A minibinder for a YuzB family protein

The target was a YuzB family protein from Bacillaceae, and the sequence used may represent a single domain of it.

Target sequence: MGLFTKKKQTIKVEFCTNNFDRFYNDDALDELEEFIDKHSIKFREMDCLSFCDECECSPYALINHKFIDANTPEELLKKLKEQL

Its binding site combined a helical surface rich in aspartate and glutamate with a neighbouring strand and loop. The starting design was a minibinder of 94 residues.

Starting sequence: SYEAEIEAYRRDPRYIQREREVPGKKSEAELRRMAERYRELYRERGVDIEFFIMASKEGVRVFAFAPRMSEERNKEIRRIIREAMRLIAREIRQ

In silico complex, binder last:
Amino acid sequence: MGLFTKKKQTIKVEFCTNNFDRFYNDDALDELEEFIDKHSIKFREMDCLSFCDECECSPYALINHKFIDANTPEELLKKLKEQL
Amino acid sequence: SYEAEIEAYRRDPRYIQREREVPGKKSEAELRRMAERYRELYRERGVDIEFFIMASKEGVRVFAFAPRMSEERNKEIRRIIREAMRLIAREIRQ
């Protein structure tokens, strides 16, 4: 606890391109990216995060390397905001 | 160095930054020419985006950096970067 909270840590989020293509429209992406930029979150997009078979049913991200999903992109963004 | 330039942009809060990793294999020279070509392409459209493209152990890493402007303009720039990143990724896979 102390060592991990002793220095300011950047939140890292990783998204799958195919998951974006399946569940996000431009408005959802705009909202996500605006939030990311506003909070200096480290954002990375990858073609495959190795969860595609398990998670074709819902939007997901790796938030500081932890799998987090939700029923909608908006709910997932709410969960991301809770990590702040 | 190329990596040093990337790191300088990544630490600069005055820039919108995006990073994508794409499976594929291209020579360093090809990737450098691709980055320059896309920079010029978007500059001709009036958008100032610096692209850096380099090989990595797991594929190809693509970086885009653009100066932050008004909130309204930044929304447009983010959409343009998304377009560019998809085009670059397609070219890398070929």

The binder's third helix lay against the target's acidic stretch from Asp26 to Asp37, while its first strand ran beside target Phe43, Arg44 and Glu45. Each variant was made by mutating the working design, meaning the best binder so far, and was compared with it. All structures and binding outcomes here were computational predictions, and none was measured.

1. Glu19Asp with Arg78Lys gave a predicted loss. On the binder's first strand, Asp19 kept the backbone hydrogen bond to target Glu45, but only rested against target Arg44, where glutamate had formed a salt bridge. On the third helix, Lys78 still paired with target Asp37 but lacked arginine's contact with target Glu34. Both mutations preserved charge while shortening the side chain, so reach may have mattered at either position.

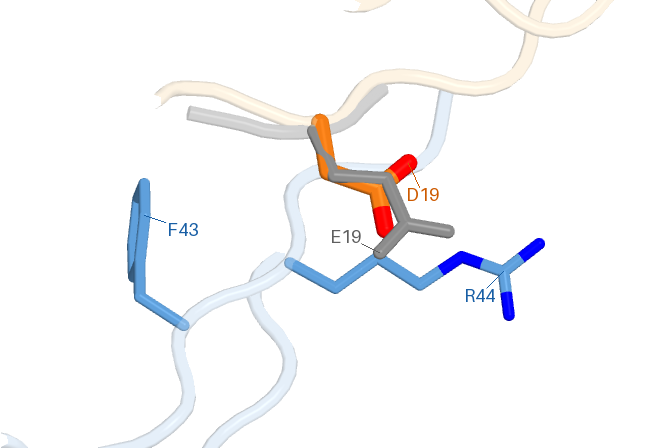
Glu19Asp beside target Phe43 and Arg44, with the old side chain in gray, the new one in orange and target residues in blue. Here and below, any dashes link polar atoms that lie close in one sampled model; the text counts only contacts that most of the models share.

2. Lys75Arg with Arg82Phe was strongly disfavored by the calculation. In the binder's third helix, Lys75 had leaned on target Asp30, while Arg82 had formed salt bridges with target Asp26, Asp30 and Glu33 and lain against target Leu29. The variant could not be placed reliably on the target. An uncharged ring facing that acidic cluster was a plausible cause, although the mutations were not separated.

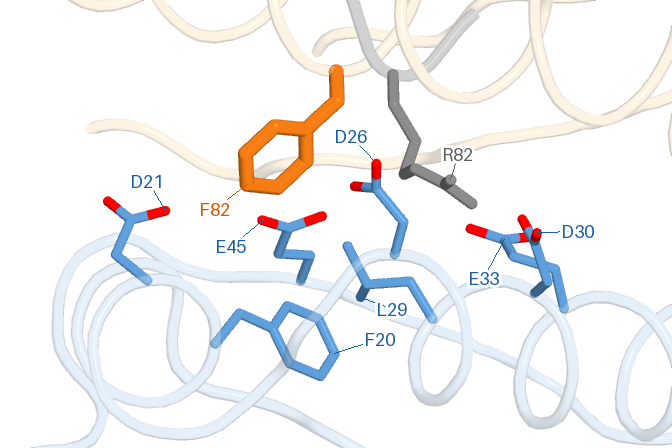
Arg82Phe among target residues including Asp26, Leu29, Asp30 and Glu33.

3. Glu28Leu left predicted affinity about the same. This position in the binder's second helix made no lasting contact with the target as either glutamate or leucine, which probably explained why removing its charge mattered so little. The mutation was not kept.

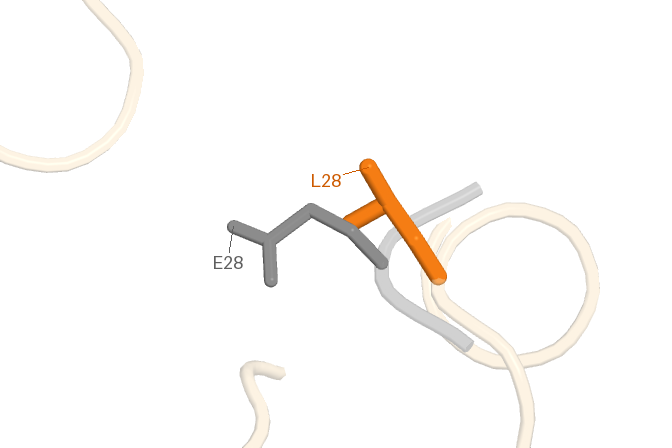
Glu28Leu, with no target residue near enough to be drawn.

4. With Lys75Asn and Arg79Lys, computed binding went down. Binder Arg79, in the third helix, had formed salt bridges with target Asp27 and Asp30 and touched target Asp26, whereas lysine engaged only Asp30. Binder Asn75 gave up the contact with target Asp30 and merely grazed target Glu34, and binder Arg82 fitted less closely against target Glu33. Arginine's broad guanidinium group can span neighbouring carboxylates, which lysine may have been unable to do here.

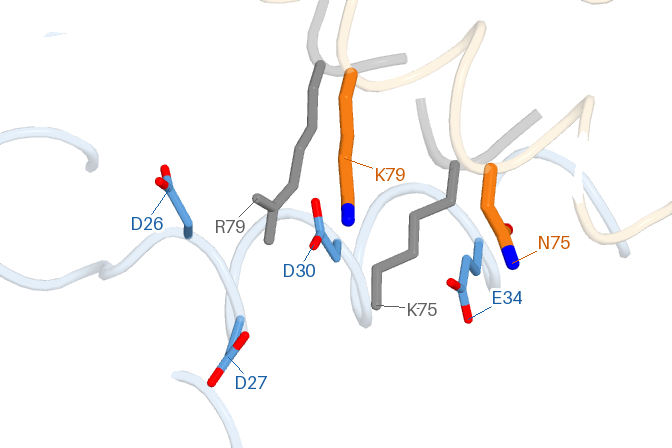
Arg79Lys and Lys75Asn with target Asp26, Asp27, Asp30 and Glu34.

5. The variant carrying Leu41Lys and Arg79Gln underperformed in silico. Binder position 41, in the second helix, had no stable target contact before or after. Neutral Gln79 only brushed target Asp30, losing arginine's salt bridges, and binder Arg18 also lost its bridge to target Asp37. The missing charge at position 79 seemed the likelier explanation.

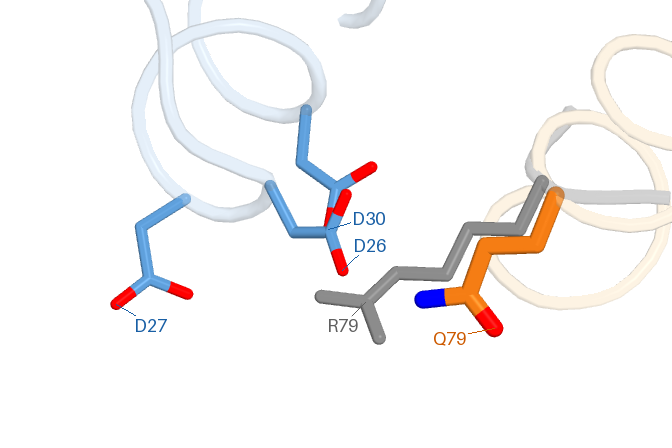
Arg79Gln with target Asp26, Asp27 and Asp30.

6. Arg78His alone lowered predicted affinity. The histidine lay against target Asp37 but did not reproduce arginine's salt bridge there or its contact with target Glu34. Binder Arg18 also shifted a salt bridge from target Asp37 to Glu45. Histidine is shorter and mostly uncharged at neutral pH, so it was probably a poorer partner for this acidic patch.

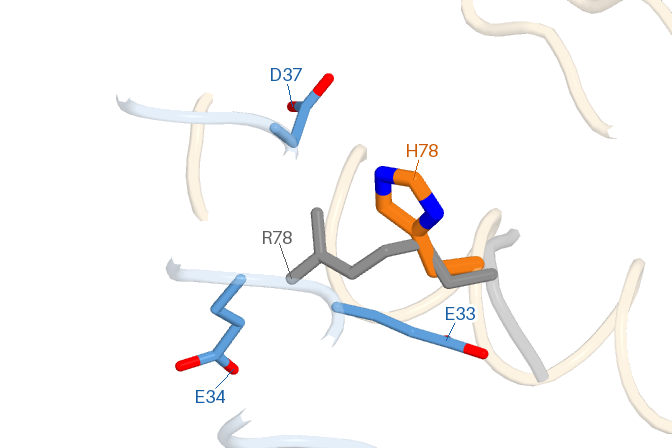
Arg78His with target Glu33, Glu34 and Asp37.

7. Ile16Leu with Lys75His produced a predicted gain and replaced the starting sequence as the working design. Binder His75 stayed against target Asp30 and added a hydrogen bond to it, while Leu16, on the first strand, skimmed target Asp37 much as isoleucine had. Binder Arg79 settled against target Asp30, and binder Arg18 exchanged target Asp37 for Glu45 as a partner. The hydrogen bond may have helped, but neither mutation could be credited alone.

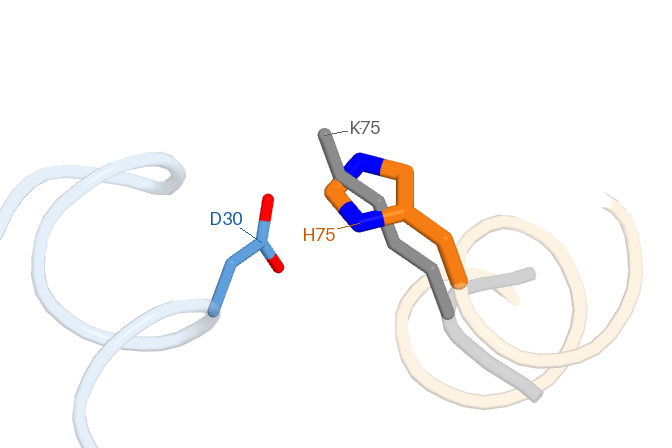
Lys75His beside target Asp30.

8. Arg18Lys with Glu19Asn, both on the first strand, was disfavored by the calculation. Lys18 preserved the salt bridges to target Glu33 and Glu45 but lacked arginine's close fit against target Glu33 and Phe43. Asn19 made a hydrogen bond to the backbone of target Phe43, where glutamate had made only light contact in this working design. Binder Arg20 also lost its hydrogen bond to target Thr17. Keeping the charge at position 18 apparently did not offset these changes.

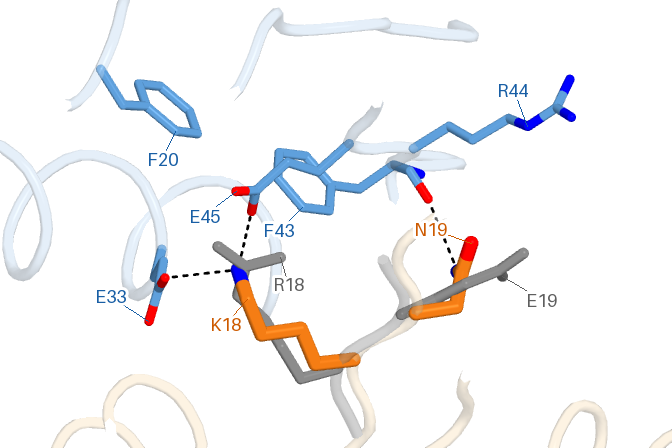
Arg18Lys and Glu19Asn with target Phe20, Glu33, Phe43, Arg44 and Glu45.

9. Arg78Asn caused a large predicted loss. Binder Arg78 had formed a salt bridge with target Asp37, and with asparagine there the calculation found no dependable arrangement of the complex. Together with the histidine variant, this suggested that the position needed a long, positively charged side chain.

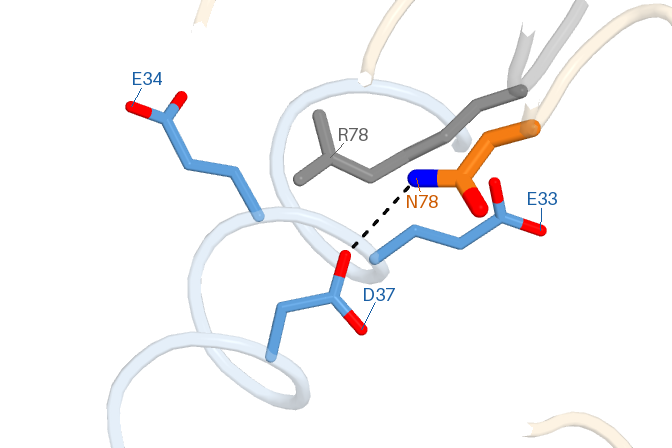
Arg78Asn with target Glu33, Glu34 and Asp37.

10. With Pro23Lys and His75Lys, computed binding went up, and both mutations were carried forward. In the loop after the binder's first strand, proline had rested on target Asp47, and Lys23 now made a backbone hydrogen bond to that residue. Proline has no amide hydrogen and restricts the chain, so replacing it may have allowed this bond. Binder position 75 returned to lysine, still touching target Asp30 but without histidine's hydrogen bond. The loop change was therefore the likelier contributor, though it was not tested alone.

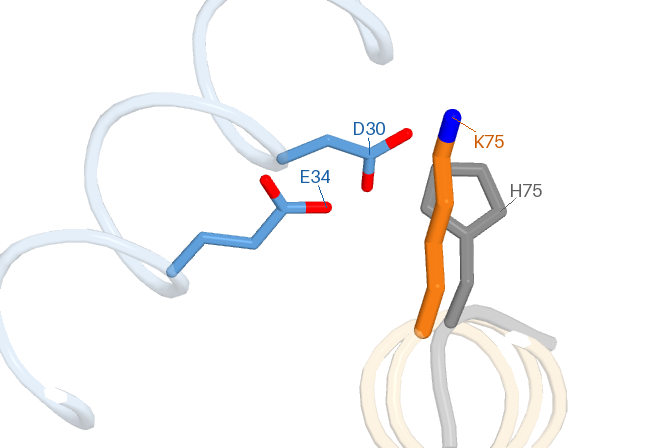
His75Lys with target Asp30 and Glu34.

11. Arg20Glu underperformed the working design in silico. From the binder's first strand, Arg20 had formed salt bridges with target Glu45 and Asp47 and touched target Thr17. Glutamate lost those interactions and put a negative charge beside target Glu45. Binder Arg86 gained a salt bridge to that same residue, but this apparently did not make up for the charge reversal.

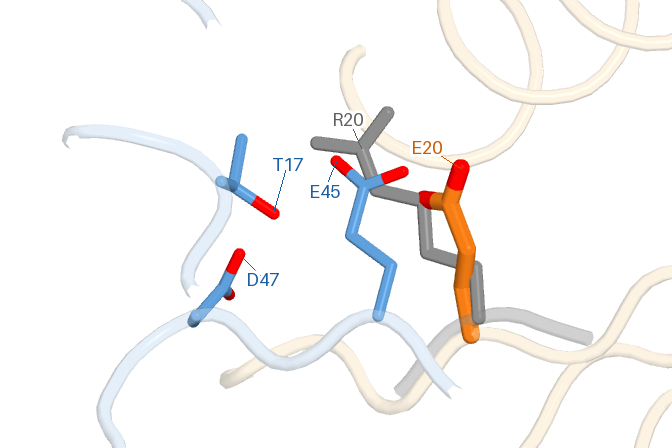
Arg20Glu with target Thr17, Glu45 and Asp47.

12. For Lys75Asn with Arg79Asn, predicted affinity was far lower. Asn75 remained against target Asp30 and hydrogen-bonded to target Glu34, but Asn79 only grazed target Asp26 and Asp30, and the salt bridges to target Asp27 and Asp30 disappeared. Binder Arg82 also lost its bridge to target Asp26. Removing positive charge from adjacent turns seemed to loosen the third helix beyond the mutated positions.

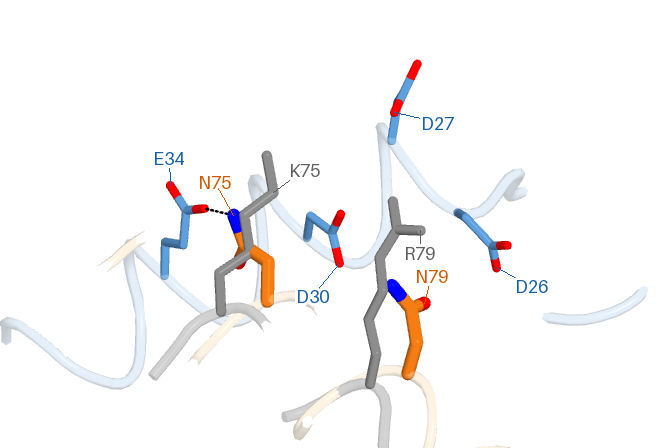
Arg79Asn and Lys75Asn with target Asp26, Asp27, Asp30 and Glu34.

13. Glu19Val with Arg82Lys brought a large predicted loss. Binder Glu19 had formed a salt bridge with target Arg44, which valine cannot do, and binder Arg82 had linked target Asp26, Asp30 and Glu33. The modelled complex was too uncertain to reveal new contacts, so this variant could not show how much each mutation contributed.

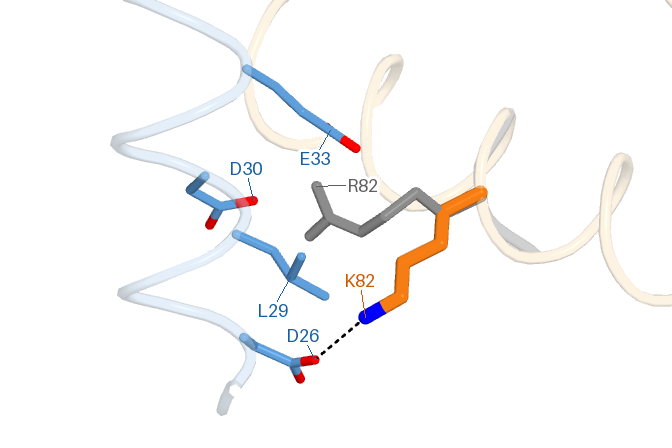
Arg82Lys with target Asp26, Leu29, Asp30 and Glu33.

14. Arg82Met sent computed binding sharply down, and no reliable placement of the binder emerged. Methionine is long and flexible and might have imitated arginine's contact with target Leu29, but it offers no charge to the surrounding carboxylates. Nonpolar bulk alone therefore appeared insufficient at this position.

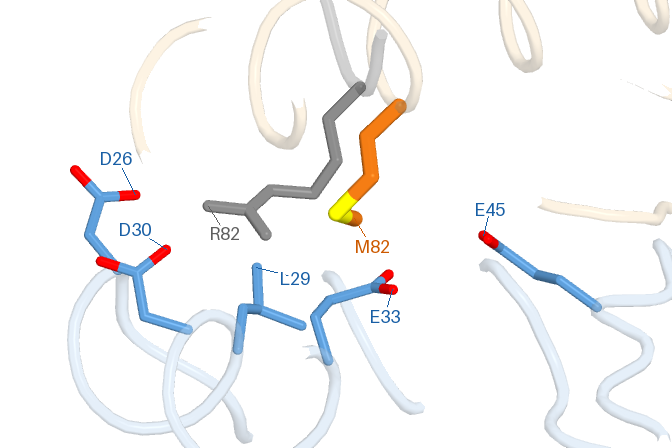
Arg82Met with target Asp26, Leu29, Asp30, Glu33 and Glu45.

15. Arg79Lys, this time on its own, was heavily disfavored by the calculation. Despite its positive charge, lysine made only glancing contact with target Asp26 and Asp30 and lost the salt bridges to target Asp27 and Asp30. This pointed to a need for arginine's reach and shape. The drop was larger than in variant 4, but both the working design and the residue at binder position 75 had been different there.

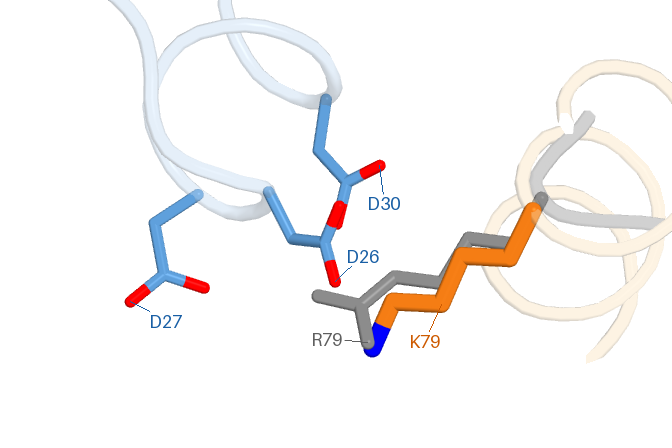
Arg79Lys with target Asp26, Asp27 and Asp30.

16. Arg82Lys alone gave much lower predicted affinity, with no trustworthy model of the complex. It was thus enough to cause a large loss without the Glu19Val of variant 13. Lysine's compact amino group probably could not replace a guanidinium group shared among target Asp26, Asp30 and Glu33, an explanation that also fitted the phenylalanine and methionine variants.

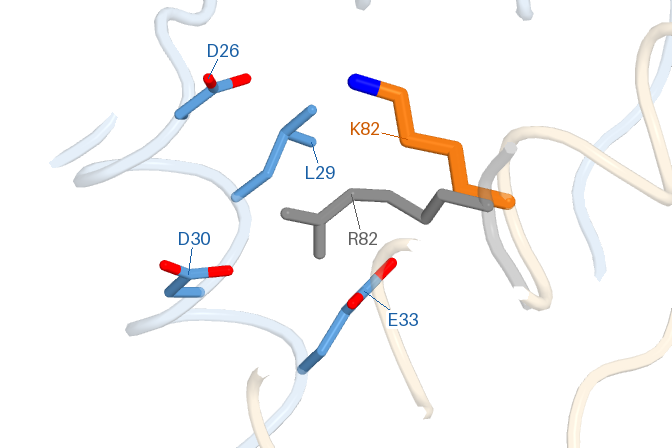
Arg82Lys beside target Asp26, Leu29, Asp30 and Glu33.

17. Arg10Asp with Glu71Lys made no appreciable difference to computed binding, and neither was kept. In the binder's first helix, Asp10 turned a like-charge encounter with target Lys42 into a salt bridge. In the third helix, Lys71 paired with target Glu34, where glutamate had had no steady partner. However, binder Arg68 traded its salt bridge with target Asp37 for a hydrogen bond to that residue's backbone, and binder Arg79 sat less closely on target Asp30. These changes may have cancelled out.

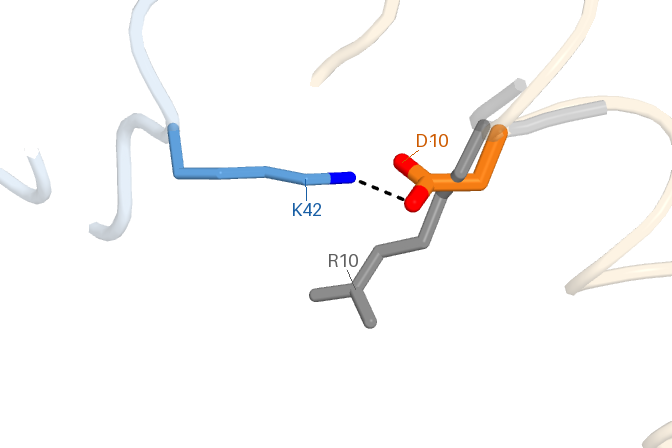
Arg10Asp beside target Lys42.

18. Glu21Val was favored by the calculation and joined the working design. On the binder's first strand, valine gave up glutamate's salt bridge to target Arg44 and instead nestled against that residue. It retained the contact with target Met46 and the backbone hydrogen bonds to target Glu45 and Asp47. Valine's branched side chain suits strands, so it may have steadied the backbone pairing while covering nonpolar parts of the target side chains.

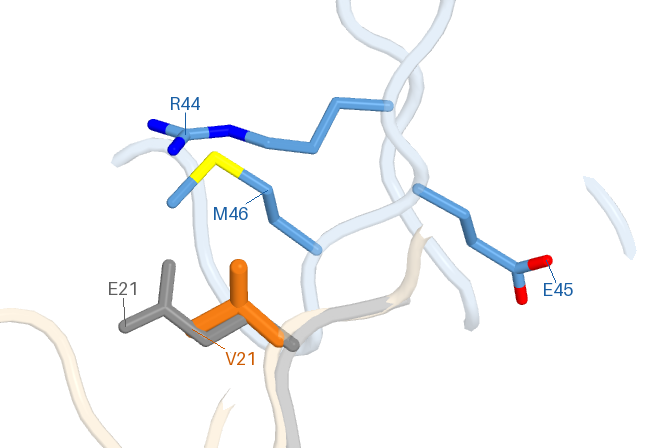
Glu21Val with target Arg44, Glu45 and Met46.

19. Arg79Val with Arg86Ile resulted in a predicted loss and was set aside. Neither new side chain in the third helix kept a steady contact with the target. Binder Arg79 had formed salt bridges with target Asp27 and Asp30, whereas Arg86 had only brushed target Leu29, making position 79 the more probable cause. Binder Lys75 also lost its contact with target Asp30.

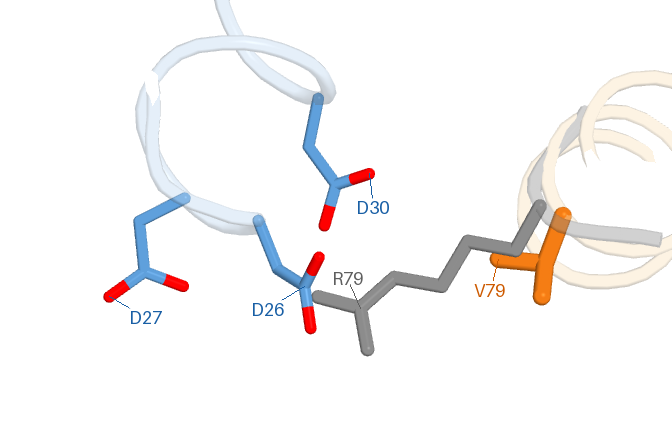
Arg79Val with target Asp26, Asp27 and Asp30.

The best design overall was variant 18, which far outperformed the starting design in silico and had a confidently modelled interface. It differed from the start by Ile16Leu, Glu21Val and Pro23Lys, since position 75 had returned to lysine.

Final sequence: SYEAEIEAYRRDPRYLQRERVVKGKKSEAELRRMAERYRELYRERGVDIEFFIMASKEGVRVFAFAPRMSEERNKEIRRIIREAMRLIAREIRQ

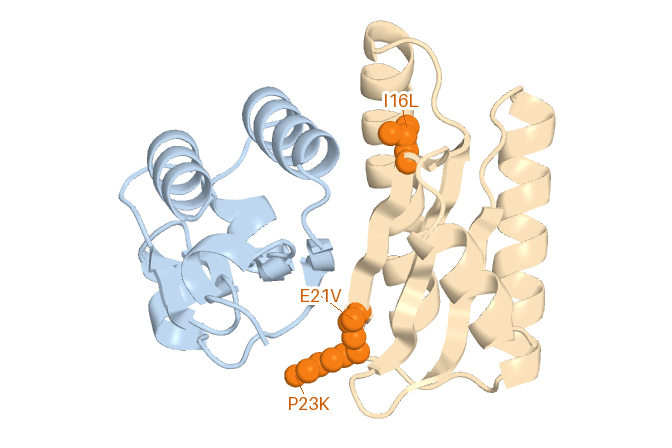
The final complex, with the target in pale blue, the binder in pale orange and the side chains that differ from the start as orange spheres.

Against this target, the predictions favored a binder helix that presented arginines to the acidic surface: Arg78 to target Asp37, Arg79 to target Asp27 and Asp30, and Arg82 to target Asp26, Asp30 and Glu33. Every variant that replaced one of them was disfavored, even with lysine, and at position 82 the predicted loss was always large. Shorter or neutral side chains were therefore the ones to avoid at these positions. Binder position 75 appeared more tolerant, with either lysine or histidine against target Asp30 in favored designs.

Along the binder's first strand, the predictions favored backbone pairing with target Glu45 and Asp47, valine at position 21 against target Arg44 and Met46, and arginine over a negatively charged residue at position 20. Support for keeping binder Arg18 and Glu19, and for Leu16 and Lys23, was less direct because it came only from combined mutations. Adding salt bridges from binder positions 10 and 71 brought no net predicted gain, so the priorities were to preserve the helix arginines and keep the strand closely fitted to the target.